# Side-chain replacements in a minibinder for a *Palaemon carinicauda* C-type lectin

The target is C-type lectin domain family 17, member A-like, from *Palaemon carinicauda*.

Target sequence: MGNLKLFVLFGFILQLGSSYQLTSDAGRIGPCPHPYEDVGGHCLHFTDVVKGNWSEMREYCHEVGGEMLKLDDANLIYDIQRYVEDDRVTASYFYVGGSDLDHEGDWRWTDGSPVKMRSPFWGFNCGADGFTREPTNKEGEDCLYISKSSFFFMHDCFCTNKYSVICEY

Starting binder sequence: SEEEINQKAIKAFYDFAQLLLDGYPKEEVLAFLDETVKKYGTTKIGKKYISAALMIYKNQFIDELTPEELAKANELLAQVQ

Here is the predicted structure of the unmutated complex.
């Protein structure tokens, strides 16, 4: 078990500028692995320039070792809001891991668990016809995204739209 | 400061959303919103987030609010519009 810390120090100083290095040789799991960053105690990765349809962005998340974000925690949405509004990314629309692609109206996360339909995280509109909530469940709008302009709440959209993604490790 | 109030109002909005997700009773959620208006309902950004929370609250419990609870929610909403 020689001086592995010295070897790692040489190779990782530039990558780990904010990281502490006292974890044991077996544990390099303290900081999030590149390209993930710690957002509210979660390892998240936001694409900014890389955009695609829902399936392409899911494959992208797999290629970086994660999955599309499952958004079931309002404290995490707050931390995402802070991260994005702190000019860390310029993108405004982000796919998350929800769809009703298997069965229309049956919204599921990528792990197969149900999206809570009465979730407070569904977007809303106030107009001449009063207050309405997402999803609209219009034909062909089978994928979920969140956006800056909607309090980072969920909306349904066409899965062919070209958006950024949030991956979770 | 105004910036500090704004950040706390934004946090309170997502705390409110979590209370709904966790299934808190309408009475406890209304009490939380009342306190939030008192603490953070003074800035333009605070009013934006708190009024959104109050509109969501009224919609969430539309068939369950007593006349007194509805009147309270509307009183709070008027303070932040």
């Amino acid at each position: 078990m020689g001086n592995l810390k010295l070897f790692v120090l040489f190779g990782f100083i530039l990558q780990l500028g904010s990281s502490y290095q006292l974890t044991s040789d077996a544990g390099r799991i303290g900081p999030c692995p590149h390209p993930y960053e710690d957002v509210g105690g979660h390892c998240l990765h936001f694409t900014d320039v890389v955009k695609g349809n829902w399936s392409e962005m899911r494959e992208y998340c797999h290629e970086v070792g994660g999955e599309m974000l499952k958004l079931d925690d309002a404290n995490l949405i707050y931390d995402i809001q802070r991260y994005v509004e702190d000019d860390r990314v310029t993108a405004s629309y982000f796919y998350v891991g929800g769809s009703d692609l298997d069965h229309e109206g049956d919204w599921r996360w990528t792990d197969g668990s149900p999206v809570k339909m009465r979730s407070p995280f569904w977007g809303f509109n106030c107009g001449a016809d009063g207050f309405t909530r997402e999803p609209t469940n219009k034909e062909g709008e089978d994928c979920l995204y969140i956006s800056k302009s909607s309090f980072f709440f969920m909306h349904d959209c066409f899965c062919t739209n070209k958006y950024s993604v949030i991956c979770e490790y | 400061s105004e910036e500090e109030i704004n950040q706390k109002a934004i946090k309170a909005f997502y705390d409110f959303a979590q209370l709904l997700l966790d299934g808190y009773p309408k009475e406890e959620v209304l009490a939380f919103l009342d306190e939030t208006v008192k603490k953070y309902g003074t800035t333009k950004i605070g009013k934006k987030y708190i009024s959104a929370a109050l509109m969501i609250y009224k919609n969430q419990f539309i068939d369950e609010l007593t006349p007194e609870e509805l009147a309270k929610a509307n009183e709070l909403l008027a303070q932040v519009q």

All structures here are computed, so every effect on binding is a prediction rather than a measurement.

## Y14F

Y14F scores below the reference, meaning the best design so far, here the starting binder. Tyr14, on the binder's first helix, packs against target Ile77, Tyr78 and Phe153 and hydrogen-bonds to the backbone of Phe151. Phenylalanine keeps the ring but lacks the hydroxyl, so losing that bond is a plausible cause, although the new design cannot be placed confidently.

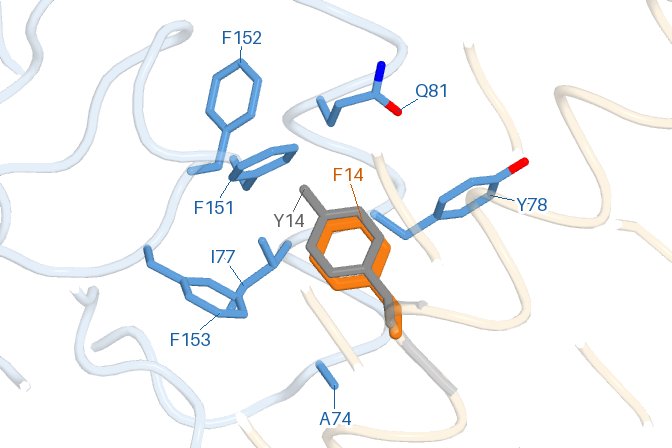
Y14F near target Ile77, Tyr78, Phe151 and Phe153, with the old side chain gray, the new one orange and target residues blue. Each close-up shows one of several predicted models, with close polar atoms joined by dashes; the description keeps to bonds found in a majority of the models.

## Y49M

With Y49M, the design scores below the reference. Tyr49, on the binder's third helix, rests against target Phe151. Flexible methionine may be a poor substitute for a flat ring there, but the modeled pose is too uncertain to tell.

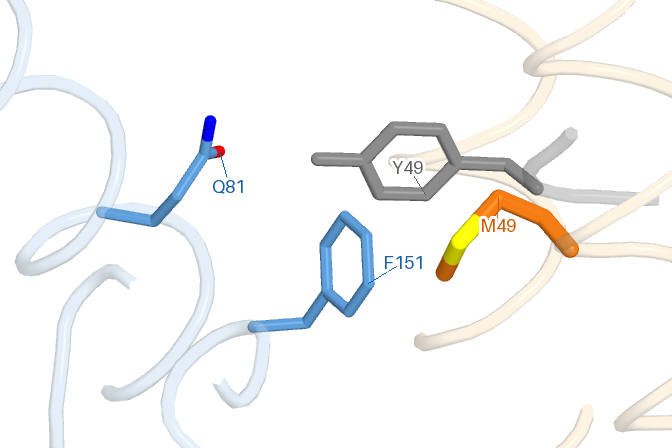
Y49M beside target Gln81 and Phe151.

## Y49V

Y49V also scores below the reference, again without a reliable pose. Valine is short and branched where methionine is long, and both are hydrophobic. Together they suggest that hydrophobicity alone is not enough opposite target Phe151, so the binder keeps Tyr49.

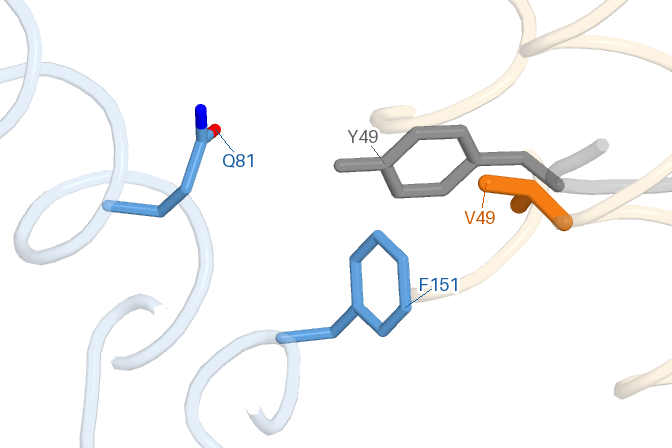
Y49V with target Gln81 and Phe151.

## Q60W

The Q60W design scores above the reference. Gln60, on the binder's third helix, only grazes target Arg118 and Arg133. Trp60 lies against the target loop of Arg118, Ser119 and Pro120, and its backbone hydrogen-bonds to Arg118. The broad indole ring probably helps by covering surface that glutamine leaves unused. This design becomes the reference.

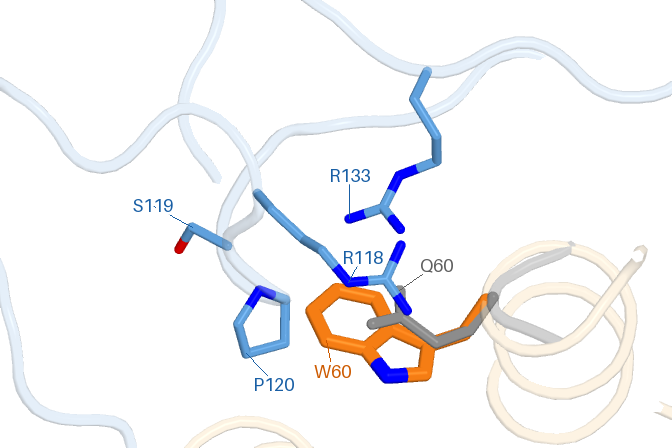
Q60W near target Arg118, Ser119, Pro120 and Arg133, with the old binder laid onto the new pose.

## D15M

D15M scores about level with the reference. Asp15, on the binder's first helix, hardly reaches target Asn75, whereas Met15 meets Ile13 and Leu16 near the target's N-terminus. These hydrophobic contacts lie outside the main site and bring no evident benefit, so Asp15 stays.

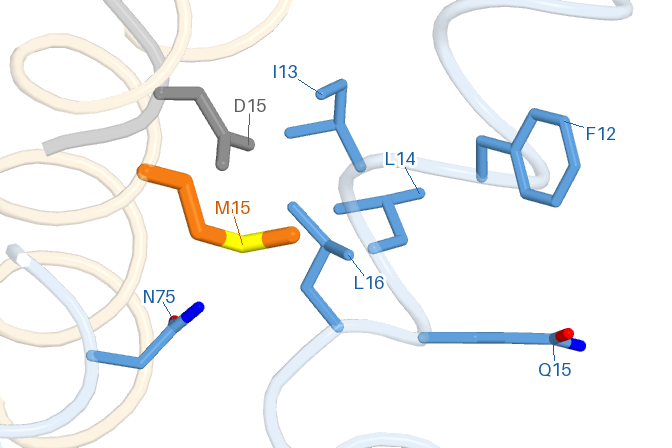
D15M with target Ile13, Leu16 and Asn75.

## I56M + N59D

Together, I56M + N59D score above the reference. Both sit on the binder's third helix. Ile56 contacts target Phe124 and Phe131, and the longer Met56 also reaches Pro120 and Phe153. Asp59 keeps the contact Asn59 makes with Phe131, while its negative charge adds a salt bridge to target Arg133. Binder Ala17 loses its packing on Pro120. Either replacement could explain the gain, and both enter the reference.

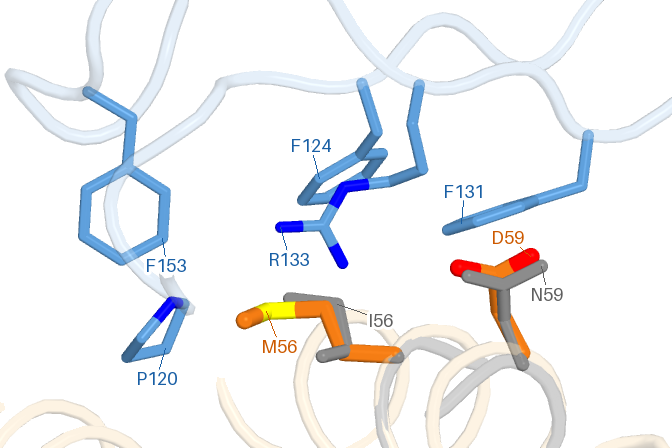
I56M + N59D among target Pro120, Phe124, Phe131, Arg133 and Phe153.

## L21N

L21N gives a design that scores above the reference. Leu21, on the binder's first helix, packs against target Pro120 and Phe121. Asn21 retains this packing and adds hydrogen bonds to target Lys116 and the backbone of Asp72. An amide can both donate and accept hydrogen bonds, which likely suits this partly polar spot. Asn21 is carried forward.

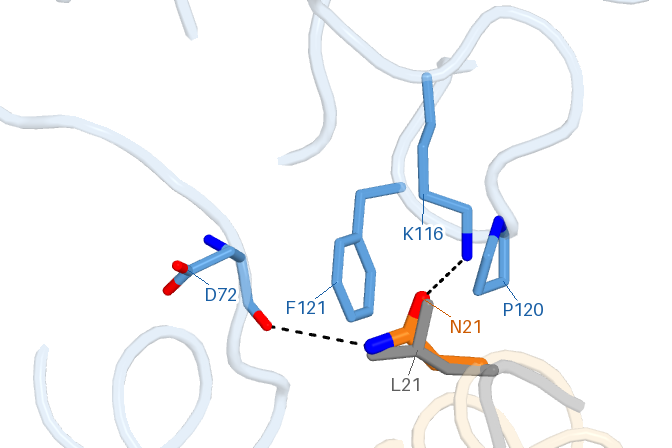
L21N between target Asp72, Lys116, Pro120 and Phe121.

## Y14A

Y14A scores far below the reference. Binder Tyr14 now touches target Gln81 as well as Ile77, Tyr78 and Phe153, and still bonds to the Phe151 backbone. Alanine removes both ring and hydroxyl, and no dependable pose emerges. Read alongside the milder loss with phenylalanine, this suggests that both parts of tyrosine contribute.

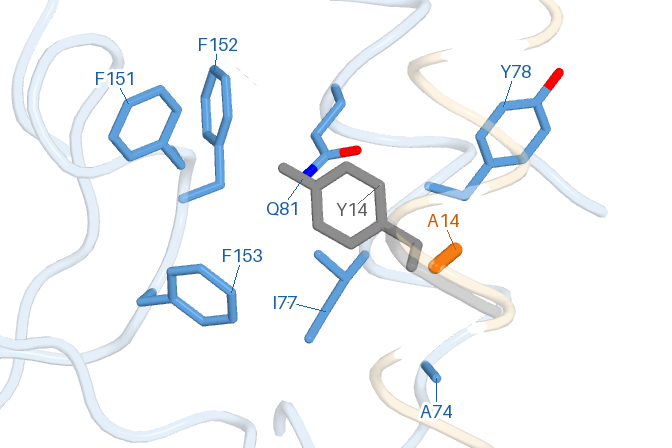
Y14A amid target Ile77, Tyr78, Gln81, Phe151 and Phe153.

## F13I

After F13I, the design scores far below the reference. On the binder's first helix, Ile13 touches target Phe151 and Phe153 just as Phe13 does. Binder Ile10 even gains contact with target Gln81, and binder Ala17 with Phe121 and Phe153. These contacts do not explain the drop, though a branched side chain may fit against aromatic rings less well than another ring does.

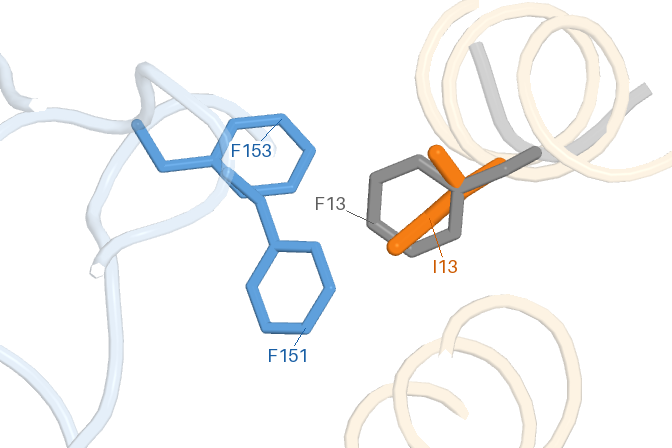
F13I against target Phe151 and Phe153.

## K11M

K11M scores far below the reference. Lys11, on the binder's first helix, lies against target Tyr78, and so does Met11. Methionine has a similar reach but no charge, so lysine's positive charge may matter, although the contacts reveal no difference.

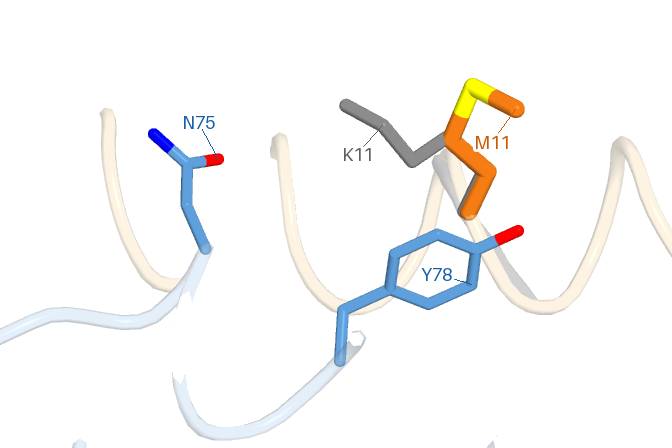
K11M near target Asn75 and Tyr78.

## K11E

Reversing the charge with K11E likewise scores far below the reference. Binder Glu11 still touches target Tyr78. Since neutral and negative replacements both fare poorly, the simplest inference is a preference for a positive group, perhaps because it can interact with the tyrosine ring. Lys11 stays.

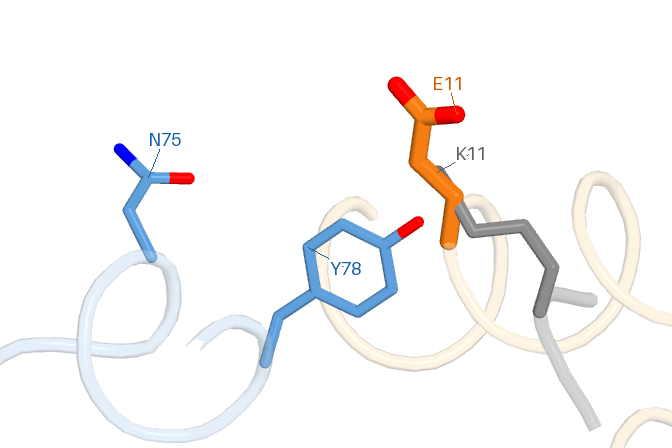
K11E beside target Asn75 and Tyr78.

## A17F

The A17F design scores below the reference. Ala17, on the binder's first helix, only brushes the target, while Phe17 packs against target Pro120, Phe124 and Phe153. However, binder Met56 loses Phe124 and Phe153 and contacts Arg133 instead. The ring appears to compete with a neighbor for space that is already filled, so Ala17 is retained.

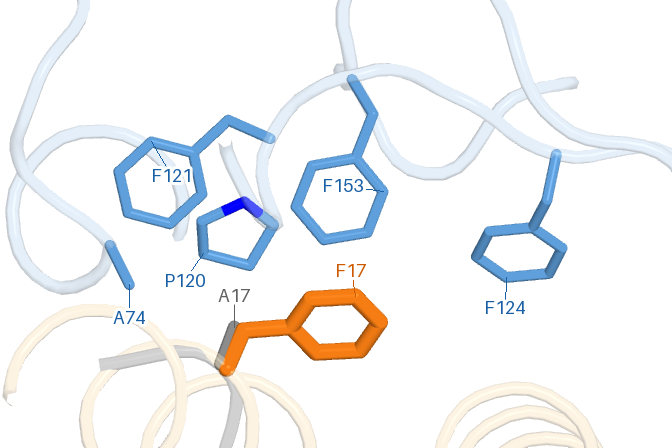
A17F among target Pro120, Phe121, Phe124 and Phe153.

## M56I

Restoring isoleucine with M56I scores about the same as the reference. Binder Ile56 keeps target Phe124 and Phe131 but gives up Phe153, and binder Ala17 picks up Phe121. Either hydrophobic side chain seems adequate, which points to N59D as the likelier source of the earlier joint gain. The reference keeps Met56.

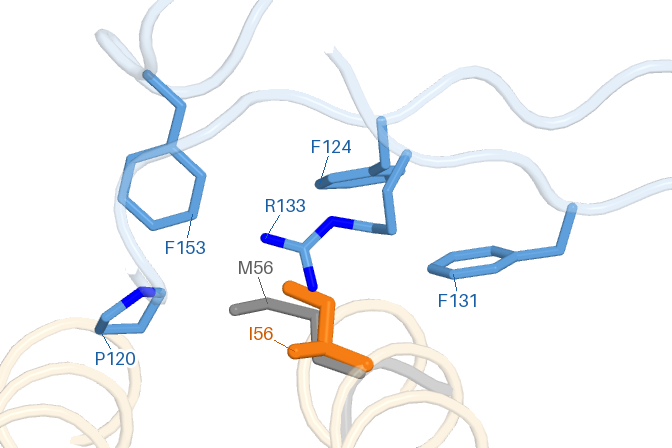
M56I with target Phe124, Phe131 and Phe153.

## L20V

L20V scores below the reference. Leu20, on the binder's first helix, packs on target Pro120, and Val20 does too, so the contacts leave the loss unexplained. The shorter valine may cover the proline less fully, and its branching near the backbone is generally less favorable in a helix.

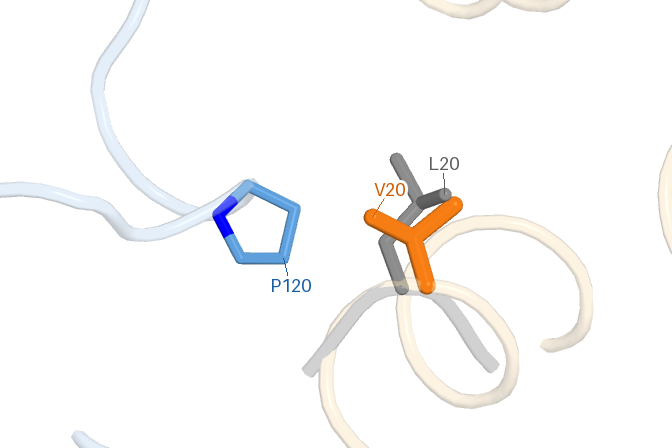
L20V against target Pro120.

## K11F + D59F

The combination K11F + D59F scores far below the reference. Binder Phe11 still meets target Tyr78 but lacks lysine's charge. Binder Phe59 touches target Gly130, giving up both Phe131 and the salt bridge to Arg133, and binder Met55 also loses Phe131. Each replacement removes a charge that seems useful, but their shares of the loss cannot be separated.

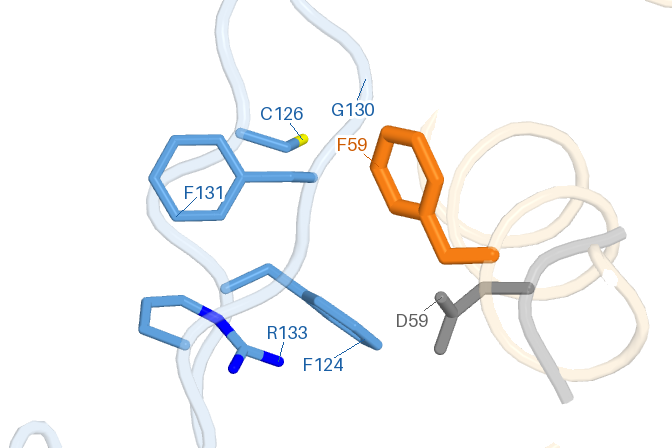
D59F near target Gly130, Phe131 and Arg133.

## The final design

The best design carries L21N + I56M + N59D + Q60W. It scores far above the starting binder, and its interface is predicted with confidence.

Final binder sequence: SEEEINQKAIKAFYDFAQLLNDGYPKEEVLAFLDETVKKYGTTKIGKKYISAALMMYKDWFIDELTPEELAKANELLAQVQ

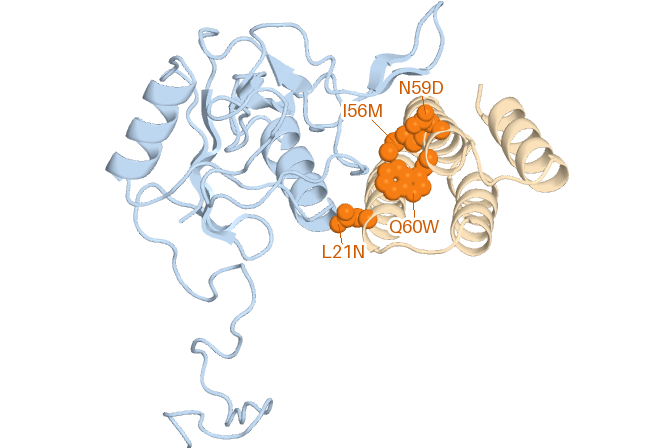
The final complex, with the target pale blue, the binder pale orange and side chains that differ from the start as orange spheres.

## What this target wants from a binder

The predictions favor aromatic side chains against the target's Phe151 and Phe153 patch, supplied by binder Phe13, Tyr14 and Tyr49, with Tyr14 also offering a hydroxyl for the Phe151 backbone. Binder position 56 can be methionine or isoleucine against target Phe124 and Phe131. Around target Pro120, the models prefer binder Leu20 and the broad ring of Trp60.

Polar groups are favored where they have partners: binder Asn21 by target Asp72 and Lys116, and probably Asp59 opposite Arg133. Lysine is preferred at binder position 11, beside target Tyr78.

The predictions argue against removing that lysine's charge, replacing the aromatics at binder positions 13, 14 and 49 with smaller or non-aromatic residues, shortening Leu20, or crowding position 17 with a ring. Extra hydrophobic contact outside the main site, as at binder position 15, brings no predicted gain.